# Redesigning a Minibinder Against a DUF3757 Domain-Containing Protein

The target is a DUF3757 domain-containing protein from Pseudomonas, and the binder is a minibinder of 94 residues.

Target sequence: MFRWLGWGLLCSQLFIYVHAAPSSYFEIPDWSGDQESCPLPRDIKSAMGVFTAPAKSEGAEWVGVLLNGAMDAVTRFEKSYFVVTRQGVDKVGFINDCIYMTSGGRYLNMRLDLGGNYKQVMWVRSSLSWKESGDFSSSTVLECSDTYRDACSFYLR

Starting binder sequence: GYEIKVNGFPDIKSITVDEVIFPELGKSYIRISIVLKKEPNFDKLEELFNEFGGLLFYDREGDEIHIAKVFRAELLNKEKLKEIVERTIKILKE

Predicted starting complex, target first:
């Protein structure tokens, strides 16, 4: 059993974060913007091929559809893509999707439905979890595949 | 749910409308499901559906294109749903 090793590894990850250069001088100061993240698999409810999970932002929710997956349920998170439209210390863009595997062996794309809210700005802050995607020929697509809570997070205002 | 017949357009195999209910969450969704033999104008479909706050999903299965639009049921009424369906069919016939 490696339970005590798991705790040691978490401390090592916290130590890595302490060595990161402070990014606060490039952050959008004093914004109360919502932090969003891909929902955990256990928080995704499904019925008749429609998948839903709460979002943190008021009026928003995560929604997905499997056209041939009426009985499918989410089993694990795979990755998320964020498309960058403006480069900088904070990368401005939009969340494309959060991708999951289902019990039927299908890939599910969950998308953020803002419910008619006109929040126009999404951005990611530098983190260990978001990196340029090898799946695209452009540095404008970031991917995140870490599975811990809020690893694949972004800001919305 | 119900199915809508589009006579004279064999590339439109089916259009169905369903209500998907999550009783424990107090939520329901309207899903419009479309099966096509021919690629539609996705830009026009996306523009139409964004007007009503819905999301567009699609997948390819063999020679078929499967499209779903999902709306929060509380944001629709019969008149809006009828408008969405009629404008969708118009786009699909192009």
């Amino acid at each position: 059993m490696f339970r005590w090793l798991g705790w040691g590894l978490l401390c090592s990850q916290l130590f890595i974060y302490v060595h990161a250069a402070p990014s606060s001088y490039f952050e959008i100061p004093d914004w109360s913007g919502d932090q969003e993240s891909c929902p955990l698999p256990r928080d995704i409810k499904s019925a008749m091929g429609v998948f839903t999970a709460p979002a943190k932002s008021e009026g928003a929710e995560w929604v997905g559809v499997l056209l041939n997956g009426a009985m499918d349920a989410v089993t694990r998170f795979e990755k998320s893509y964020f498309v960058v439209t403006r480069q900088g210390v904070d990368k401005v863009g939009f969340i494309n999707d959060c991708i999951y595997m289902t019990s039927g062996g299908r890939y599910l794309n969950m998308r953020l439905d803002l419910g008619g809210n006109y929040k126009q700005v999404m951005w990611v802050r530098s983190s260990l979890s978001w990196k340029e995607s090898g799946d695209f020929s452009s540095s404008t697509v970031l991917e995140c595949s870490d599975t811990y809570r809020d690893a694949c997070s972004f800001y919305l205002r | 749910g119900y199915e809508i017949k589009v006579n004279g357009f064999p590339d439109i195999k089916s259009i169905t409308v369903d209500e998907v209910i999550f009783p424990e969450l107090g939520k329901s969704y309207i899903r419009i499901s479309i099966v096509l033999k021919k690629e539609p104008n996705f830009d026009k479909l996306e523009e139409l559906f964004n007007e009503f706050g819905g999301l567009l999903f699609y997948d390819r299965e063999g020679d078929e294109i499967h499209i779903a639009k999902v709306f929060r049921a509380e944001l629709l009424n019969k008149e809006k749903l009828k408008e969405i369906v009629e404008r969708t069919i118009k786009i699909l016939k192009e």

The structures are computed, and the verdicts on binding are read from those predicted interfaces; nothing here is measured.

## Round 1: Phe22Glu, Arg31Leu and Leu56Glu

If the binder undergoes Phe22Glu, Arg31Leu and Leu56Glu together, its complex with the target is predicted to form far less readily than that of the incumbent, here the starting design. The incumbent stays.

Phe22, in the binder's second strand, lies against the target's Lys45, Ser46, Ala47, Val50 and Thr52; Glu22 only grazes Ala47 and Thr52. Arg31, in strand 3, hydrogen-bonds to the backbone of the target's Met48, whereas Leu31 rests on Val65 instead. At position 56, in strand 4, the binder's backbone hydrogen bond to Arg111 gives way to side-chain contact with Val63 and Gly64. The binder also shifts on the target, and Leu25, Lys27 and Tyr29 lose contacts with Lys45, Glu61 and Val50 respectively. A likely contributor is the swap of a large, greasy ring for a charged side chain at position 22, but the three replacements cannot be separated.

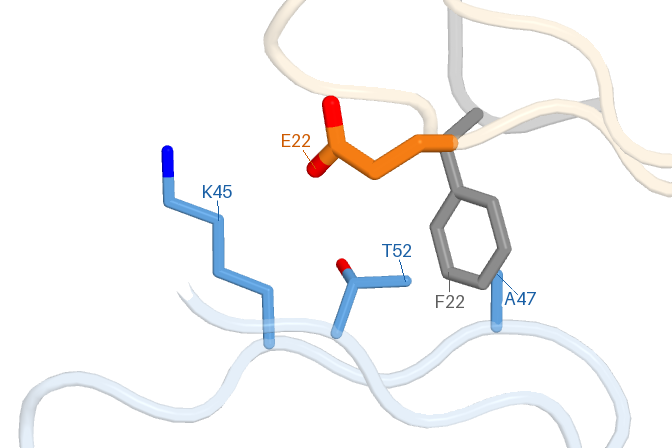
Close-up of Phe22Glu near the target's Lys45, Ala47 and Thr52, with the old side chain in gray, the new one in orange and the target's residues in blue. Each close-up shows one of several predicted models, with close polar atoms joined by dashes; the description keeps to bonds found in a majority of the models.

## Round 2: Leu36Tyr

Modelling Leu36Tyr suggests poorer binding to the target than the incumbent achieves, by a plain margin. The starting design therefore remains the one to beat.

Position 36 is in strand 3 of the binder, and neither the leucine nor the tyrosine makes a lasting contact with the target. The binder does settle in a shifted position, but the contacts do not say why this replacement should cost anything. The lesson is modest: a residue away from the interface can still matter to the prediction.

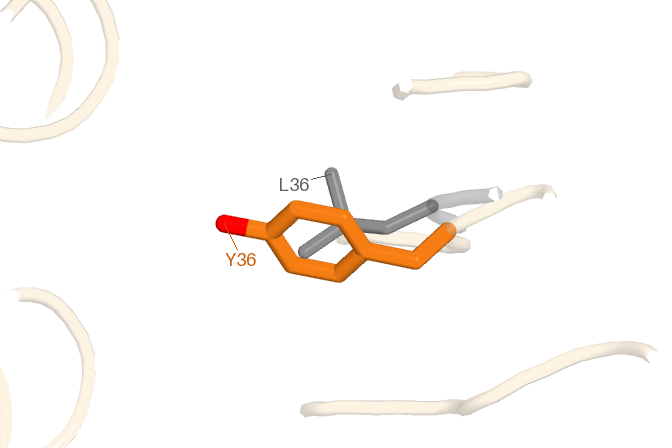
Close-up of Leu36Tyr, with no target residue near enough to be drawn.

## Round 3: Phe22Trp, Lys27Tyr and Ile67Tyr

On the matter of Phe22Trp, Lys27Tyr and Ile67Tyr, made together, predicted binding suffers badly. The starting design is still the incumbent.

Phe22 is the aromatic residue covering the target's stretch from Lys45 to Thr52. Lys27, in strand 3, forms a salt bridge with the target's Glu61, and Ile67, in strand 5, lightly brushes Leu67 of the target. With all three replaced, the model finds no placement of the binder that can be trusted, so no new contacts can be read. One probable factor is that tyrosine carries no positive charge to offer Glu61. How much tryptophan at 22 or tyrosine at 67 adds to the damage remains unknown.

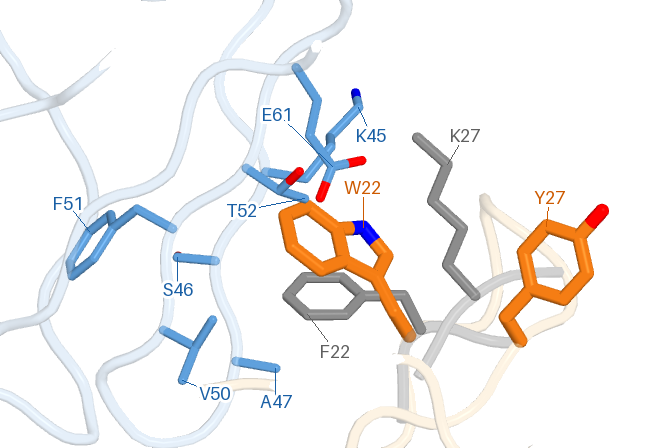
Close-up of Phe22Trp and Lys27Tyr, with target residues including Lys45, Ala47, Val50, Thr52 and Glu61.

## Round 4: Phe52Tyr

If the binder undergoes Phe52Tyr, its complex with the target is predicted to form far more readily. This variant becomes the new incumbent, and later rounds build on it.

The replacement adds a hydroxyl group to an aromatic ring in helix 1. Neither version of residue 52 has a lasting contact with the target, so the gain does not come from a new touch at this site. Changes appear elsewhere: the binder's Glu46 now hydrogen-bonds to the target's His19, and the binder's Tyr58 rests against the target's Tyr17. These extra contacts may account for part of the improvement, though the model does not show how residue 52 brings them about.

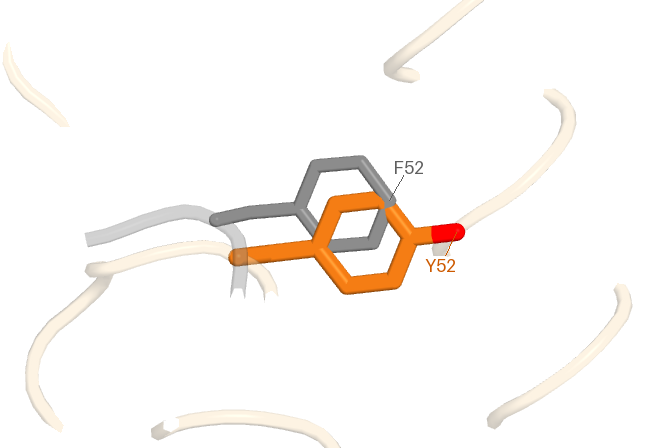
Close-up of Phe52Tyr, with no target residue near enough to be drawn.

## Round 5: Glu24Asp, Leu36Tyr and Asn77Ser

Modelling Glu24Asp, Leu36Tyr and Asn77Ser as a set suggests essentially unchanged binding to the target. The Phe52Tyr design remains the incumbent, and none of the three is carried forward.

Glu24 and Asn77 sit in loops of the binder and Leu36 in strand 3. None has a lasting contact with the target before or after replacement, which is consistent with a flat result. Leu36Tyr looked harmful when tried alone on the starting design, yet no such cost shows here. The background and the accompanying replacements both differ, so the reason stays open.

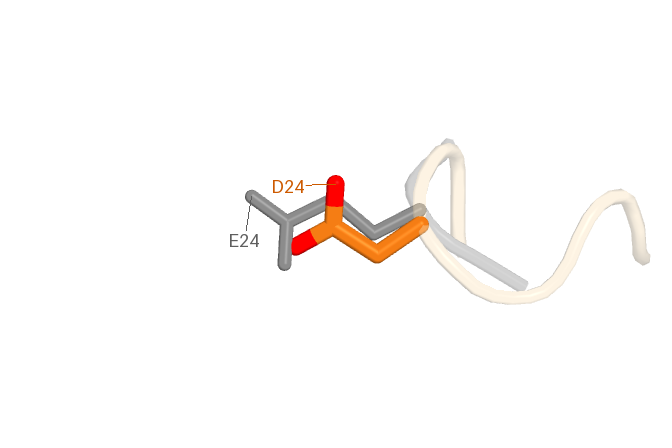
Close-up of Glu24Asp, with no target residue near enough to be drawn.

## Round 6: Leu25Trp

On the matter of Leu25Trp, predicted binding suffers greatly. The incumbent is unchanged.

Leu25, in a loop of the binder, rests on the target's Lys45. Tryptophan keeps that contact and adds Thr52, Ala53 and Pro54, so the site itself looks busier. Meanwhile the binder's Tyr29 loses its contact with the target's Val50. Perhaps the much larger side chain is accommodated only at a neighbor's expense. Whatever the full cause, more contact at one position does not guarantee a better predicted complex.

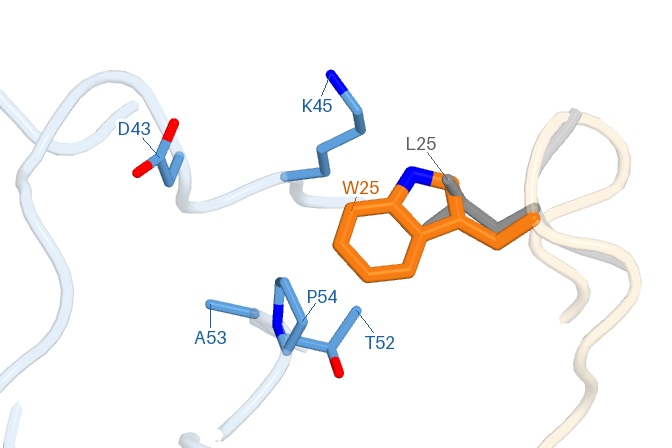
Close-up of Leu25Trp beside the target's Asp43, Lys45, Thr52, Ala53 and Pro54.

## Round 7: Leu56Ile, Phe57Pro and Val70Tyr

If the binder undergoes Leu56Ile, Phe57Pro and Val70Tyr at once, its complex with the target is predicted to form far less readily. The Phe52Tyr design stays the incumbent.

All three positions lie in strands facing the target. Leu56 supplies a backbone hydrogen bond to Arg111, its neighbor Phe57 covers Val63, Gly64, Val65 and Arg111, and Val70 in strand 5 touches Val63 and Val65. After the replacements the model gives no dependable placement, so the fate of each contact cannot be followed. Proline is generally a poor fit within a strand and lacks phenylalanine's aromatic ring, which makes it a plausible culprit, but not an isolated one.

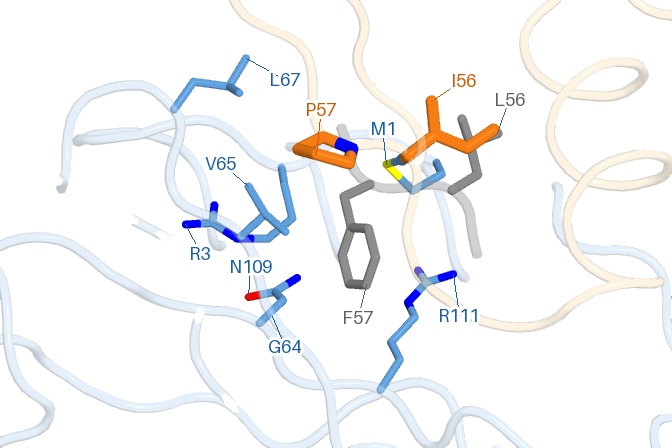
Close-up of Phe57Pro and Leu56Ile, with target residues including Gly64, Val65, Leu67, Asn109 and Arg111.

## Round 8: Phe42Leu

Modelling Phe42Leu suggests poorer binding to the target, a plain loss rather than a dramatic one. The incumbent holds.

Phe42, in helix 1 of the binder, lies against two aromatic residues of the target, Trp4 and Tyr17. Leucine reaches neither in any lasting way. Two contacts nearby disappear as well: Glu46 no longer hydrogen-bonds to His19, and the binder's Tyr58 leaves the target's Tyr17. The simplest inference is that leucine, smaller and without a ring, covers this aromatic patch less well.

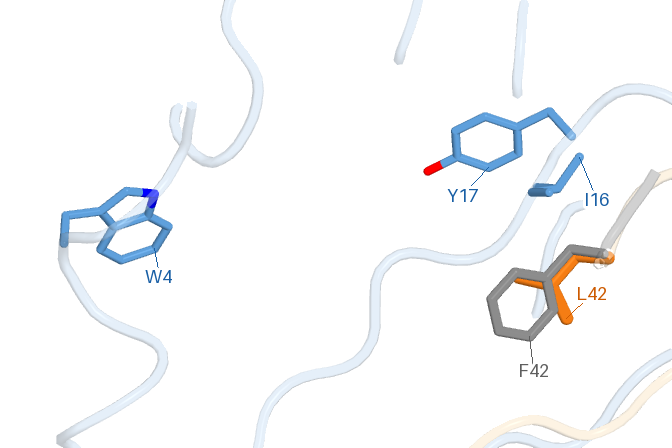
Close-up of Phe42Leu near the target's Trp4, Ile16 and Tyr17.

## Round 9: Ile15Met

On the matter of Ile15Met, predicted binding suffers, again by a plain margin. The incumbent stays in place.

Ile15 is in the binder's second strand and has no lasting contact with the target; Met15 has none either. Both side chains are hydrophobic, and no other change in the interface stands out. The contacts leave this result unexplained.

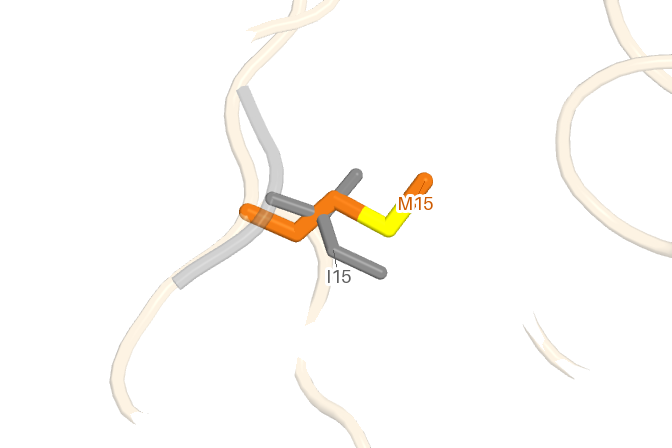
Close-up of Ile15Met, with no target residue near enough to be drawn.

## Round 10: Asn77Ser

If the binder undergoes Asn77Ser by itself, its complex with the target is predicted to form less readily. The Phe52Tyr design is still the incumbent.

Residue 77 sits in a loop away from the target, and neither asparagine nor serine makes a lasting contact there. The same replacement appeared in round 5, on this same background, within a set that left the prediction about level. A single replacement and a combination can evidently be rated differently, and nothing in the contacts resolves the discrepancy.

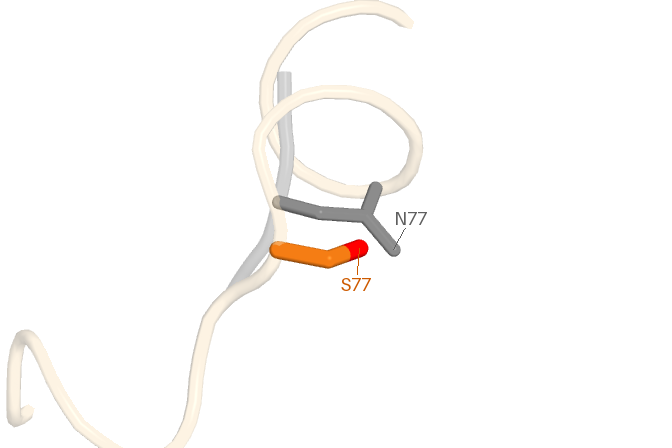
Close-up of Asn77Ser, with no target residue near enough to be drawn.

## Round 11: Val20Asn

Modelling Val20Asn suggests much poorer binding to the target. The incumbent remains as it was.

Val20, in strand 2, nestles against the target's Ala47, Met48 and Val50. Asn20 has no lasting contact with any of them, and the binder shifts. Ile21 picks up Val50, but Tyr29 loses that same residue and Glu46 loses its hydrogen bond to His19. Asparagine is polar where valine is hydrophobic, so it probably suits this largely nonpolar patch poorly. Because this is a single replacement, the predicted loss can be assigned to position 20.

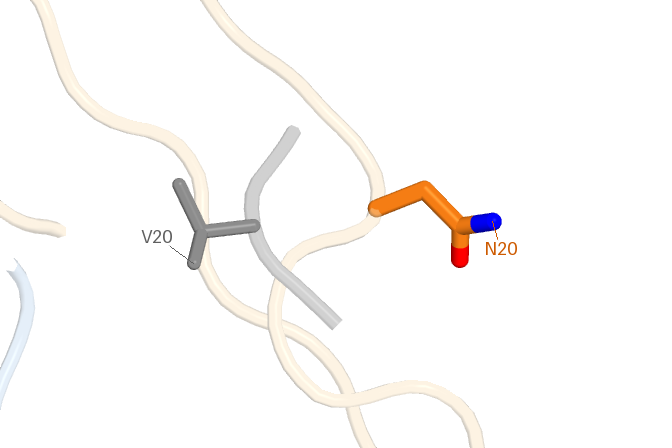
Close-up of Val20Asn, with no target residue near enough to be drawn.

## Round 12: Arg31Ser, Asp43Phe and Arg72Lys

On the matter of Arg31Ser, Asp43Phe and Arg72Lys, tried together, predicted binding suffers severely. The incumbent does not change.

Arg31 hydrogen-bonds to the backbone of Met48 and lies along Val50; the much shorter Ser31 merely skims Val50. Asp43, in helix 1, has a slight contact with the target's Tyr17 that Phe43 does not keep. Arg72, in strand 5, forms salt bridges with the target's Glu61 and Asp113 and hydrogen bonds to the backbone of Gly59 and Asp113. Lys72 retains only contact with Glu61. The binder shifts too; Asp18 gains Met48, while Tyr29, Glu46 and Tyr58 lose Val50, His19 and Tyr17. Losing the arginines' polar contacts probably hurts, but the shares are unknown.

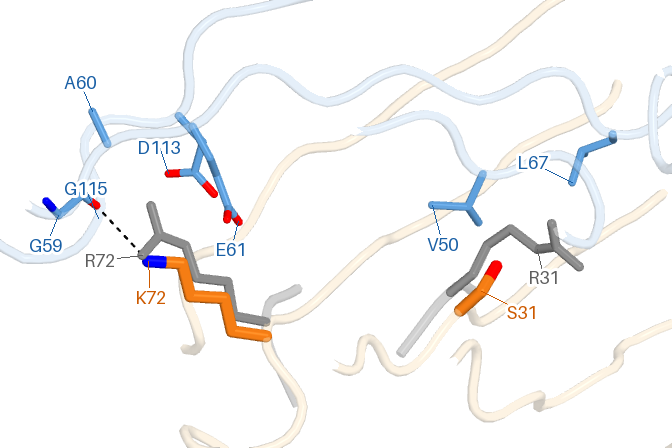
Close-up of Arg72Lys and Arg31Ser, with target residues including Val50, Gly59, Glu61 and Asp113.

## Round 13: Lys27Leu, Phe42Tyr and Tyr58His

If the binder undergoes Lys27Leu, Phe42Tyr and Tyr58His, its complex with the target is predicted to form far less readily. The Phe52Tyr design continues as the incumbent.

Leu27 gives up the salt bridge with the target's Glu61 and only skirts Thr52. Tyr42 loses Phe42's contacts with Trp4 and Tyr17, and His58, in strand 4, loses Tyr58's contact with Tyr17. The binder shifts, and although Asp18 gains Met48, Tyr29, Glu46 and Arg72 lose contacts with Val50, His19 and the backbone of Gly59. An uncharged leucine cannot pair with Glu61, which likely contributes, but the set does not isolate it.

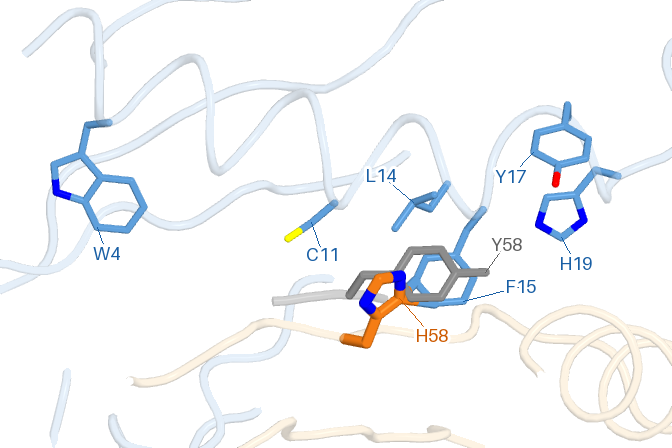
Close-up of Tyr58His near target residues including Trp4, Phe15, Tyr17 and His19.

## Round 14: Asp18Glu, Lys69Ala and Glu74Lys

Modelling Asp18Glu, Lys69Ala and Glu74Lys together suggests better binding to the target, by a plain margin. This design becomes the new incumbent, carrying all three replacements as well as Phe52Tyr.

Glu18, in strand 2, makes a slight contact with the target's Met48 that Asp18 lacks. Residues 69, in strand 5, and 74, in a loop, have no lasting contact with the target in either form. Elsewhere, Lys27 gains a hydrogen bond to Thr52 and rests against it, while Tyr29 adds Val63. Glutamate's extra length may help it reach Met48, but the improvement belongs to the set.

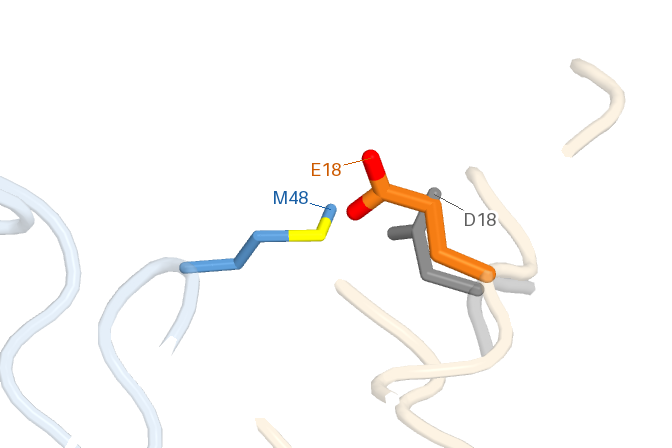
Close-up of Asp18Glu beside the target's Met48.

## Round 15: Glu46Val

On the matter of Glu46Val, predicted binding suffers by a plain margin. The round 14 design stays the incumbent.

Glu46, in helix 1, hydrogen-bonds to the target's His19, lies against it, and forms a salt bridge with Arg111. Val46 keeps none of this. The binder shifts: Arg31 gains Val65 and the binder's Glu61 gains Asn68, but Lys27 loses Thr52 and Tyr29 loses Val63. Valine has no charge to offer Arg111, which is probably a good part of the cost.

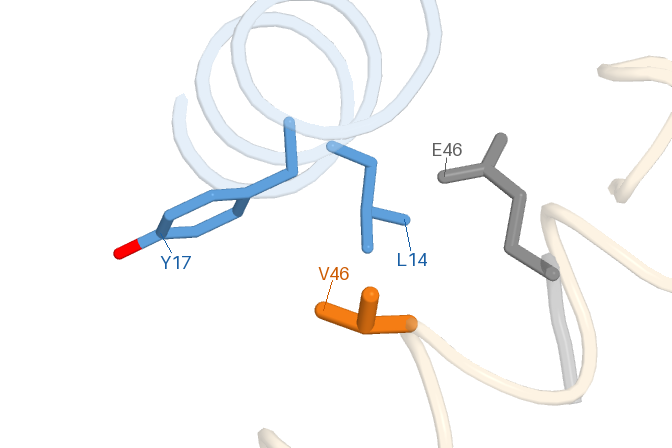
Close-up of Glu46Val near the target's Leu14 and Tyr17.

## Round 16: Ile15Met, Glu18Asp and Lys74Glu

If the binder undergoes Ile15Met, Glu18Asp and Lys74Glu, its complex with the target is predicted to form about as readily as before. The incumbent is kept.

Two of these replacements restore starting residues, at 18 and 74, while Ala69 remains. Asp18 still touches Met48 slightly, and positions 15 and 74 stay clear of the target. Lys27 loses its contacts with Thr52, and Tyr29 loses Val63, yet the prediction hardly moves. Those contacts may therefore matter less than round 14 implied. Lys69Ala could hold a share of that round's gain, but it is never tested alone.

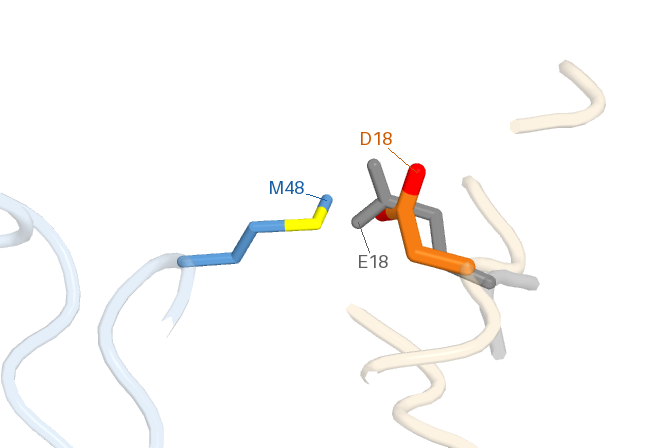
Close-up of Glu18Asp beside the target's Met48.

## The design after the last round

The overall best is the round 14 design, which carries Asp18Glu, Phe52Tyr, Lys69Ala and Glu74Lys. It is predicted to bind far better than the starting design.

Final binder sequence: GYEIKVNGFPDIKSITVEEVIFPELGKSYIRISIVLKKEPNFDKLEELFNEYGGLLFYDREGDEIHIAAVFRAKLLNKEKLKEIVERTIKILKE

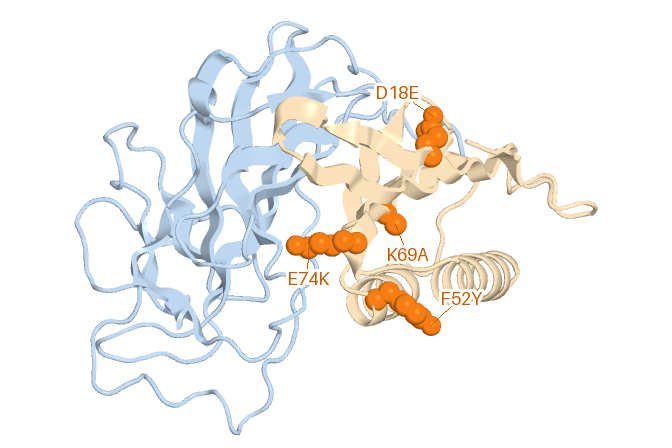
The whole final complex, with the target in pale blue, the binder in pale orange and the side chains that differ from the start as orange spheres.

## What this target wants from a binder

The predictions favor a hydrophobic edge in strand 2 and the loop after it. Position 20 wants a compact nonpolar side chain such as valine against Ala47, Met48 and Val50, and position 25 favors leucine over bulky tryptophan. Phenylalanine at 22 looks well suited to the stretch from Lys45 to Thr52, though its alternatives were tried only in company.

Charge should be matched. Lysine at 27 faces the target's Glu61, and both sets that replace it fare far worse. Arginine at 72 faces Glu61 and Asp113, and arginine at 31 reaches the backbone of Met48; evidence for both comes only from combinations. Glutamate at 46 has firmer support, since replacing it alone removes its contacts with His19 and Arg111 and weakens the predicted complex.

Aromatic residues serve the rest of the surface. Phenylalanine at 42 is favored over leucine beside Trp4 and Tyr17, and tyrosine there did no better within a set. Tyr29, never replaced, contacts Val50, Thr52 and Glu61. Keeping Leu56, Phe57 and Val70 along strands 4 and 5 is prudent, although no single replacement tests them.

Away from the interface, tyrosine at 52 is the clearest predicted gain, while positions 15, 36 and 77 give results that vary with context. What the predictions advise against is a polar residue at 20, an oversized one at 25, and the loss of charge at 46. They also urge caution about crediting any one member of a successful set.